# Substitutions in an antibody Fv against a sigma factor 54 DNA-binding domain protein

The target is an RNA polymerase sigma factor 54 DNA-binding domain-containing protein from Gammaproteobacteria.

Target sequence: MFFSSKVRTLGGGNCSSIVIKSFIKKIINTENHDKPFSDIQISSILNKQGLKVARRTVAKYREEMGFLSSSMRKKNYKLTFKGN

Starting Fv, numbered sequentially along each chain: VH: EVQLVESGGGLVQPGGSLRLSCAASGFTFSDYRMSWVRQAPGKGLEWVANIYSDGGSKYYLDSLKGRFTISRDNAKNSLYLQMNSLRAEDTAVYYCARGFLNYGRRSQPWGQGTLVTVSS VL: DIQMTQSPSSLSASVGDRVTITCRASQGIIDELAWYQQKPGKAPKLLLYAASILGSGVPSRFSGSGSGTDFTLTISSLQPEDFATYYCQQRFSAPYTFGQGTKVEIK

Predicted structure:
């Protein structure tokens, strides 16, 4: 299971963005390097957790935290794996 | 080799306009959020504006809204800052900066800056 | 807006000293804090991001800690090249404010 049960009882808009950013970071930091999650897939995962977030907002938060698109992450993961 | 080169600074009178440019090379420009940050002489750093990779999501320091416009041309690997109605307090070195990278080469490239002086 | 307050504003230290700089956010920013080093006449250089993660090529004598509102940059053994001004920046929400800076001087 990729998520802990820490989503509950935050409340408010600012609390929601804290939670959303934290989840996006966790999803990307634990993703399968052969199949990185796209922004739409991350949005879908978050919506299933009750966090209504658009793909564009996922992309924005992802860029803020320094993560590239899924296609670029896949390329970068392959370079690291291939070098070993 | 990532390079960011600012240009377009200079001396301008209050109420004037300048357009700053930042030429980018050595990375896929269209993938990155870009920023302008300024530093008044002898003072600290101040964030000015961000533009996200989609080119449409733009955010500004509140005091600069309506006077400054950030834009990008992904085909030309270029970032711009249009500065209108300039004031003495806008005097600063203006840096462009790429969004930092959380994988691989964990870095945030900055240009060397271009000086804008607003003086009568 | 989130205000960032650095302490101290300046300090003097000798080579080999342990130096600690603090940064306090006016509201919670999780770990979305970066530290920069700036030498006179140069652009800032990213030292740490996400409060504690070293940028590439940054010496291991630099470390960061904290979450929420209180953050610390530590230089474990100050070197001659570390005399510079240090800035924190919150990257949690616009405007992405910087601290006022901490000047680290020799002596």
């Amino acid at each position: 299971m990729f998520f802990s049960s820490k989503v509950r009882t935050l409340g408010g808009g600012n609390c929601s963005s804290i939670v959303i950013k934290s989840f996006i970071k966790k999803i990307i930091n634990t993703e399968n390097h052969d199949k990185p999650f796209s922004d739409i897939q991350i949005s879908s995962i978050l919506n299933k957790q009750g966090l209504k977030v658009a793909r564009r907002t996922v992309a924005k938060y992802r860029e803020e935290m320094g993560f590239l698109s899924s296609s670029m992450r896949k390329k970068n993961y392959k370079l690291t794996f291939k070098g070993n | 080799e990532v390079q960011l080169v600012e240009s377009g600074g200079g001396l301008v009178q209050p109420g004037g306009s300048l357009r700053l440019s930042c030429a980018a090379s050595g990375f896929t420009f269209s993938d990155y959020r870009m920023s302008w940050v300024r530093q008044a002489p002898g003072k600290g750093l101040e964030w000015v504006a961000n533009i996200y990779s989609d080119g449409g999501s733009k955010y500004y320091l509140d005091s600069l809204k309506g006077r400054f416009t950030i834009s990008r041309d992904n085909a030309k690997n270029s970032l711009y800052l249009q500065m209108n109605s300039l004031r003495a307090e806008d005097t600063a070195v203006y840096y462009c900066a790429r969004g930092f990278l959380n994988y691989g080469r964990r870095s945030q490239p900055w240009g060397q800056g271009t000086l804008v002086t607003v003086s009568s | 807006d989130i205000q960032m307050t650095q302490s101290p504003s300046s300090l003097s230290a000798s080579v080999g000293d342990r130096v600690t700089i603090t940064c306090r956010a006016s509201q919670g920013i999780i770990d979305e804090l970066a530290w920069y080093q700036q030498k006179p006449g140069k652009a800032p250089k990213l030292l740490l991001y996400a409060a504690s993660i070293l940028g590439s090529g940054v010496p291991s004598r630099f470390s960061g800690s904290g979450s929420g509102t209180d953050f610390t940059l530590t230089i474990s053994s100050l070197q001659p090249e570390d005399f510079a001004t240090y800035y924190c920046q919150q990257r949690f929400s616009a405007p992405y404010t910087f601290g006022q800076g901490t000047k680290v001087e020799i002596k």

All structures, and the effects of all substitutions, are inferred from computational predictions rather than measured.

Candidate 1. Heavy-chain Y52W is predicted to make little difference to binding. In CDR-H2, the tyrosine lies against target K60, E63 and E64 and hydrogen-bonds to E64. Tryptophan covers the same residues but bonds to the K60 backbone instead, while heavy-chain R33 gains bonds to the backbone of target E63 and E64. Either ring seems to suit this helical surface. The starting design remains the template, the best design so far, on which each candidate is built.

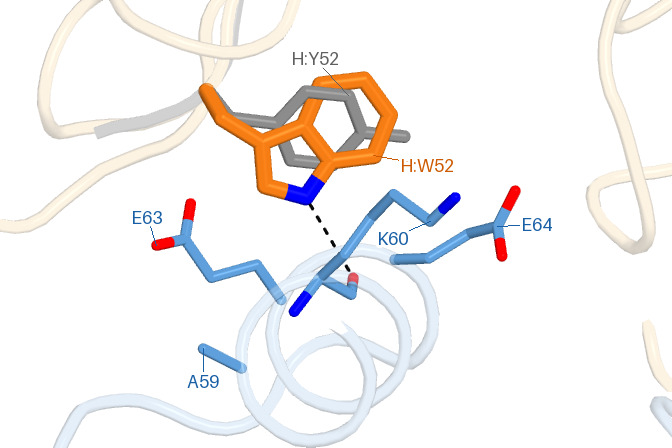
Heavy-chain Y52W near target K60, E63 and E64, with the old binder overlaid on the new pose, the old side chain gray, the new one orange and target residues blue. Here and below, any dashes link polar atoms that lie close in one sampled model; the text follows the consensus of the predictions, so the two can differ.

Candidate 2. With heavy-chain N102D, the Fv is expected to bind more loosely than the template. This CDR-H3 asparagine hydrogen-bonds to the backbone of target M65 and G66 and rests against G66 and F67. The aspartate variant cannot be placed reliably, so its contacts are unknown. A negative charge may be unwelcome so near backbone carbonyl oxygens. N102 stays.

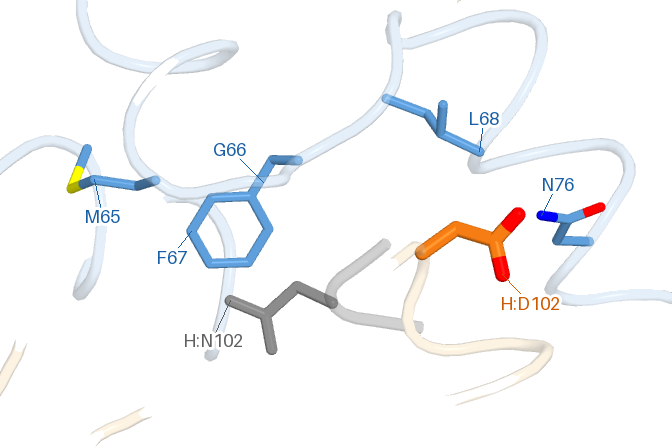
Heavy-chain N102D with target M65, G66 and F67.

Candidate 3. For binding to the target, heavy-chain D31E is predicted to be beneficial. The CDR-H1 aspartate only grazes target L68 and M72. Glutamate hydrogen-bonds to both the backbone and side chain of target S69 and packs against M72, which heavy-chain T28 now also meets. The extra methylene probably brings the same charge within reach of the target loop. This candidate becomes the template.

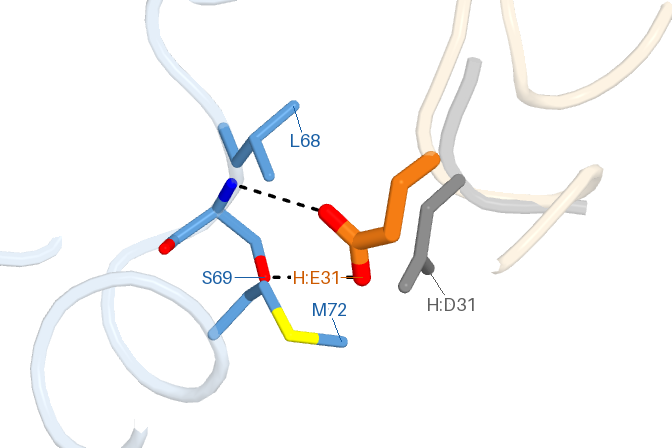
Heavy-chain D31E with target L68, S69 and M72.

Candidate 4. Heavy-chain S57I amounts to a predicted loss for binding. The CDR-H2 serine makes marginal contact with target K60, whereas isoleucine packs against it. Elsewhere, heavy-chain T28 parts from target M72. The contacts do not clearly explain the loss, although a branched hydrocarbon may be a poor neighbor for a charged lysine. S57 is retained.

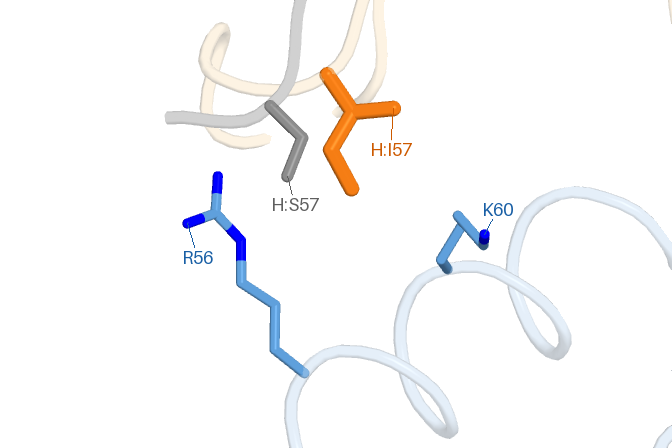
Heavy-chain S57I with target R56 and K60.

Candidate 5. With heavy-chain Y59W, the modelled hold on the target is looser. The CDR-H2 tyrosine hydrogen-bonds to target K60, but tryptophan finds no consistent partner. Its larger ring, which has no hydroxyl, apparently cannot engage the lysine by either bonding or packing. The template is unchanged.

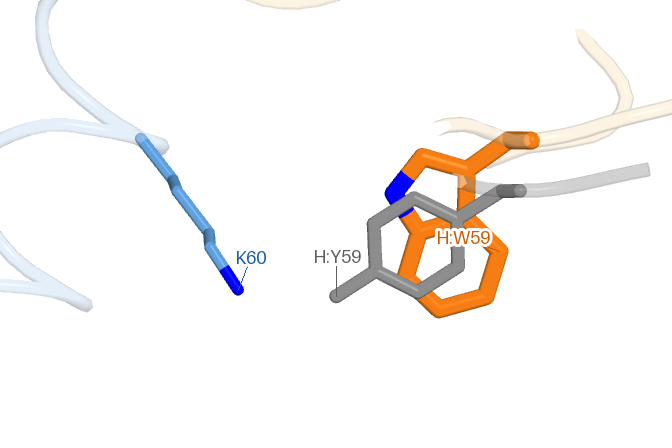
Heavy-chain Y59W with target K60.

Candidate 6. For predicted binding, heavy-chain S53A is detrimental. In CDR-H2, serine hydrogen-bonds to target E63 through both its backbone and its hydroxyl, and alanine keeps only the backbone bond. Packing against target M72 and N76 also lapses elsewhere. The likeliest cause is the removal of a small donor well placed for the carboxylate, and S53 stays.

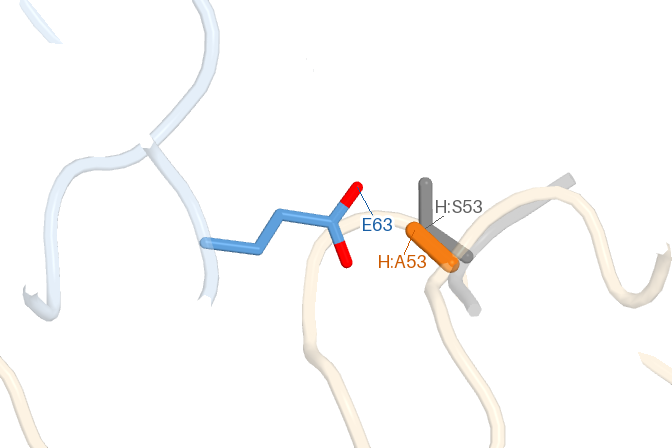
Heavy-chain S53A with target E63.

Candidate 7. Light-chain I30L leaves predicted binding about where it was. Both residues lie against target I18 from CDR-L1. They are equal in size and similarly hydrophobic, and this contact seems to tolerate the shifted branch point. The template keeps I30.

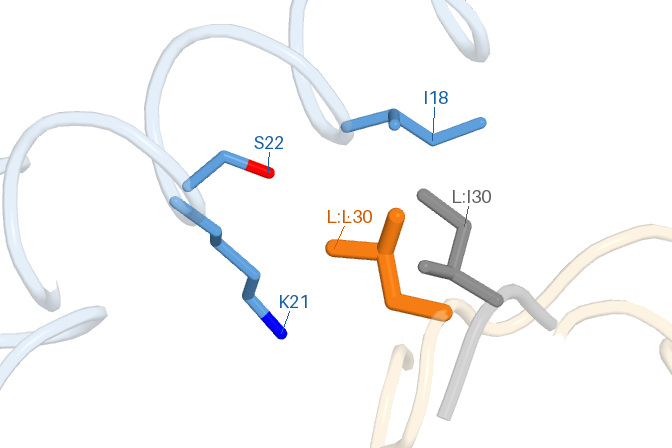
Light-chain I30L near target I18, K21 and S22, with the old binder overlaid on the new pose.

Candidate 8. With heavy-chain L101R, the Fv is predicted to bind far more loosely. The CDR-H3 leucine makes a hydrophobic contact with target L68, while the arginine variant yields no trustworthy arrangement of the complex. Forcing a long, charged side chain into a leucine pairing plausibly costs both fit and hydration. L101 is retained.

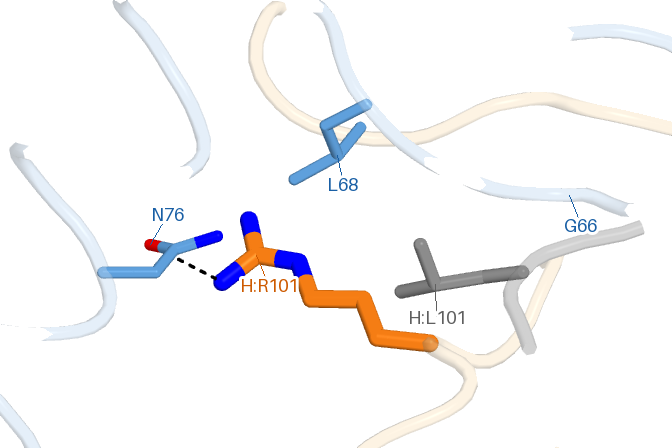
Heavy-chain L101R with target G66, L68 and N76.

Candidate 9. For binding to the target, heavy-chain E31W is computed to be severely detrimental. Glutamate bonds to target S69 and lies against M72; with tryptophan, the placement of the Fv becomes uncertain. An indole cannot accept hydrogen bonds as a carboxylate does, and it may also be too bulky for the site. E31 stays.

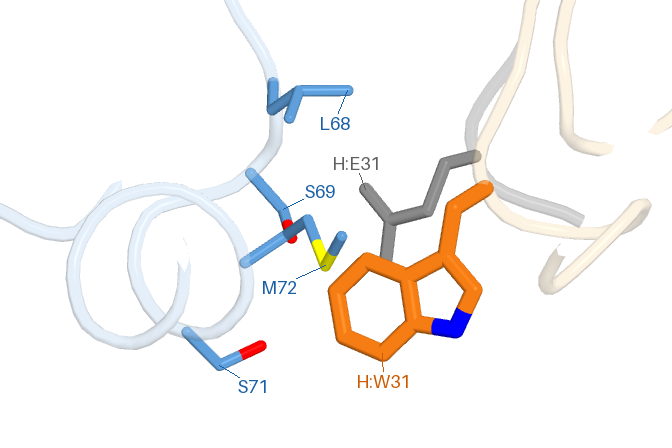
Heavy-chain E31W with target L68, S69, S71 and M72.

Candidate 10. Light-chain E32A counts as a loss for predicted binding. This CDR-L1 glutamate only brushes target K21 in the template, although the two form a salt bridge in the starting design. Alanine has no lasting contact, and heavy-chain T28 slips from target M72. The result suggests that a negative charge near the lysine helps even when direct contact is slight. E32 is kept.

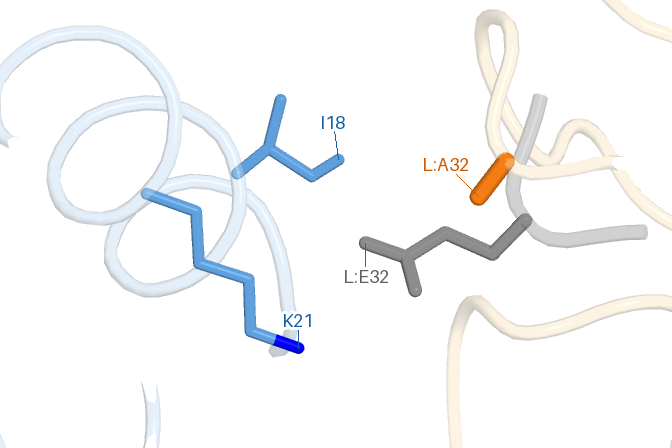
Light-chain E32A with target I18 and K21.

Candidate 11. With heavy-chain E31T, weaker binding is expected. Threonine preserves the packing against target M72 but loses the hydrogen bonds to S69. A new bond from heavy-chain Y103 to the backbone of target L68 evidently does not compensate. Like aspartate, threonine is probably too short to reach the serine. The template keeps E31.

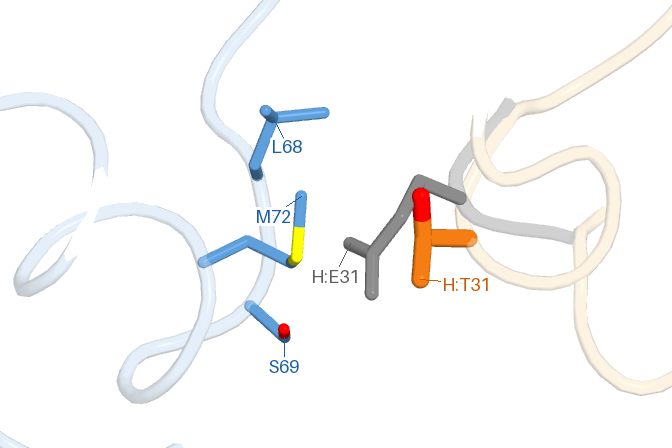
Heavy-chain E31T with target L68, S69 and M72.

Candidate 12. For modelled binding, heavy-chain R33Y is beneficial. The CDR-H1 arginine lies against target E64 without forming a salt bridge. Tyrosine spans both E63 and E64, and its backbone hydrogen-bonds to E63. Light-chain Y96 gains a bond to target E64, while heavy-chain Y59 loses its bond to target K60 and CDR-H3 sheds some packing. A flat ring appears to fit these glutamates better than a flexible side chain of opposite charge. This candidate becomes the template, carrying heavy-chain E31 and Y33.

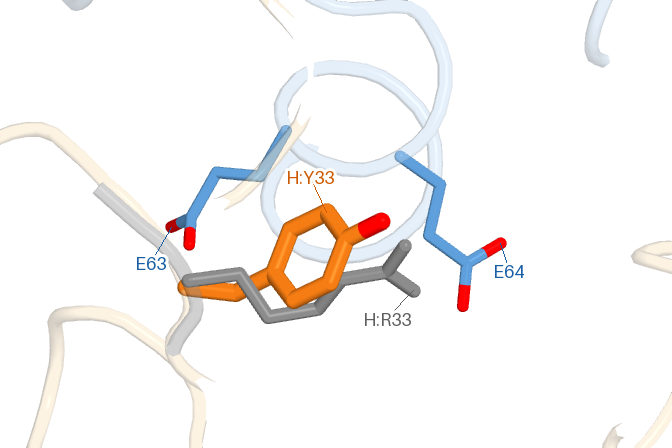
Heavy-chain R33Y with target E63 and E64.

Candidate 13. Heavy-chain T28G is of little consequence for predicted binding. The CDR-H1 threonine rests against target M72, and glycine gives up that contact. This packing therefore seems dispensable, which makes its disappearance an unlikely explanation for the earlier losses. T28 remains in the template.

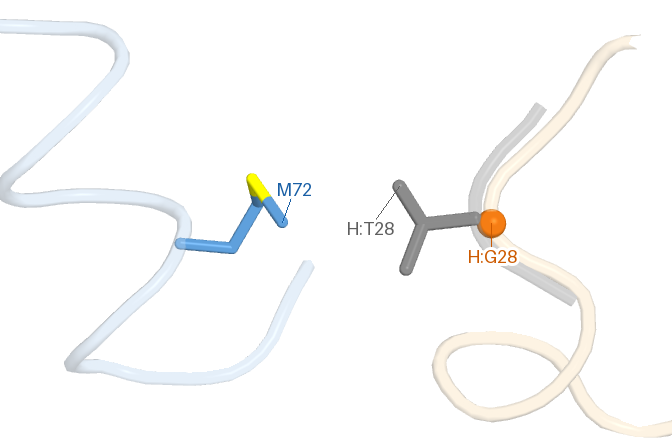
Heavy-chain T28G with target M72.

Candidate 14. With heavy-chain N102K, the Fv is predicted to bind much as the template does. Lysine loses the bond to the backbone of target M65, keeps the main-chain bond and packing with G66, and adds contact with F67. Since the M65 bond can be spared, the earlier loss with aspartate more likely reflects its negative charge. The substitution is not carried forward.

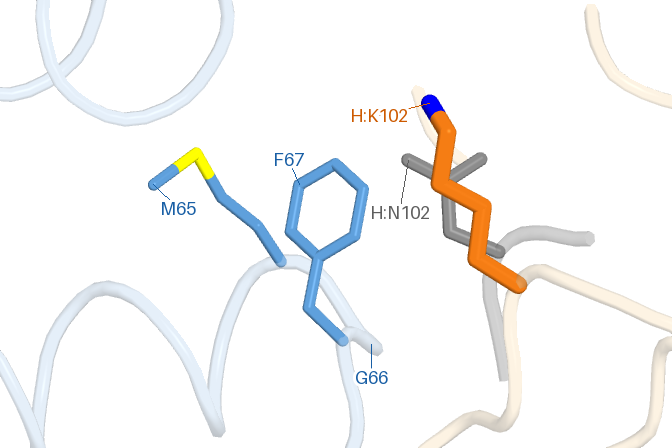
Heavy-chain N102K with target M65, G66 and F67.

Candidate 15. For binding to the target, heavy-chain R105Y is computed to be neutral. Neither side chain makes a persistent contact with the target from this CDR-H3 position, which presumably explains why trading a charge for a ring matters so little. R105 stays.

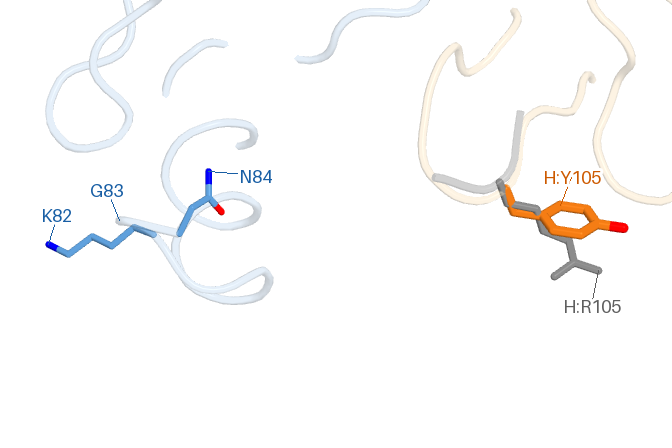
Heavy-chain R105Y with target K82, G83 and N84.

Candidate 16. Light-chain F92M brings no clear change in predicted binding. The CDR-L3 phenylalanine lies against target N14 and I18. Methionine keeps the I18 contact and bonds through its backbone to target K21. Light-chain D31 gains a salt bridge to target K25 as light-chain E32 loses its bridge to K21, and CDR-H3 recovers some packing. These exchanges may roughly cancel. F92 is retained.

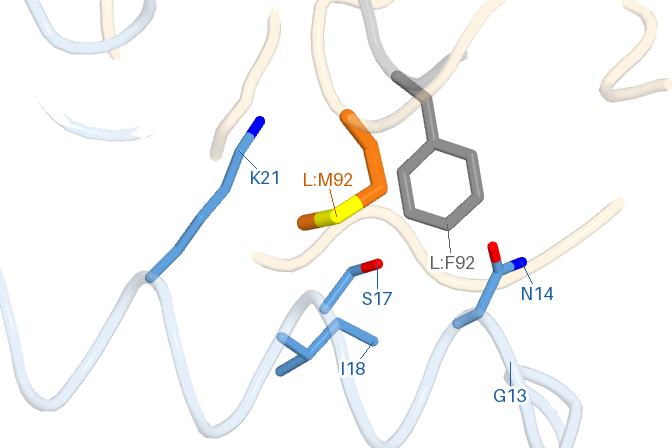
Light-chain F92M with target N14, I18 and K21.

Candidate 17. With light-chain I30V, the Fv is predicted to bind more tightly. Valine packs against target I18 just as isoleucine does, so the contacts do not explain the gain. Given the neutral result with leucine, a slightly smaller hydrophobic group may simply fit more easily. This candidate becomes the template.

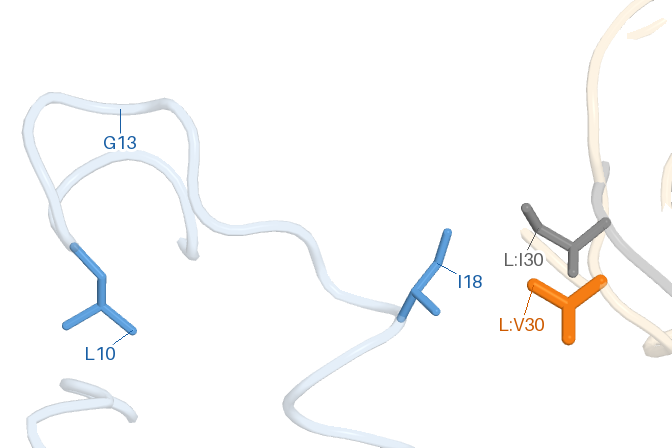
Light-chain I30V with target L10, G13 and I18.

The best design overall combines heavy-chain D31E and R33Y with light-chain I30V. Its interface is modelled with confidence, and it is predicted to bind far better than the starting Fv.

Final sequence: VH: EVQLVESGGGLVQPGGSLRLSCAASGFTFSEYYMSWVRQAPGKGLEWVANIYSDGGSKYYLDSLKGRFTISRDNAKNSLYLQMNSLRAEDTAVYYCARGFLNYGRRSQPWGQGTLVTVSS VL: DIQMTQSPSSLSASVGDRVTITCRASQGIVDELAWYQQKPGKAPKLLLYAASILGSGVPSRFSGSGSGTDFTLTISSLQPEDFATYYCQQRFSAPYTFGQGTKVEIK

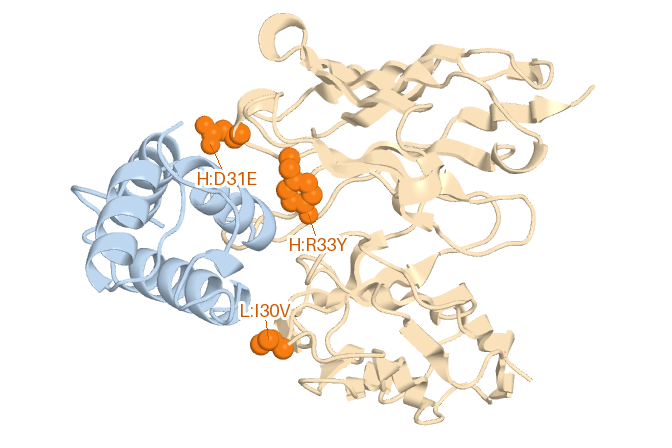
The final complex, with the target pale blue, the binder pale orange and the side chains that differ from the start shown as orange spheres.

The predictions favor a binder that engages three patches on this target. The charged helical surface at K60, E63 and E64 is best met by aromatic rings and hydrogen-bond donors: tyrosine at heavy-chain positions 33 and 59, tyrosine or tryptophan at 52, and serine at 53. Light-chain Y96 also bonds to target E64, and heavy-chain D54 pairs with target R56, though neither is tested by substitution.

Along the target stretch from M65 to M72, the predictions favor the reach of glutamate at heavy-chain 31, a leucine at heavy-chain 101 against target L68, and asparagine or lysine at heavy-chain 102, paired backbone to backbone with target G66. Heavy-chain Y32, F100 and Y103 supply further, untested, aromatic packing. At the target helix bearing I18 and K21, the preferred light-chain residues are a compact valine at 30, an acidic side chain at 32 and a hydrophobic one at 92.

The changes to avoid, on these predictions, are arginine at heavy-chain 101, aspartate at 102, tryptophan at 31 or 59, shorter side chains at 31 and isoleucine at 57, along with removal of the heavy-chain S53 hydroxyl or the light-chain E32 carboxylate.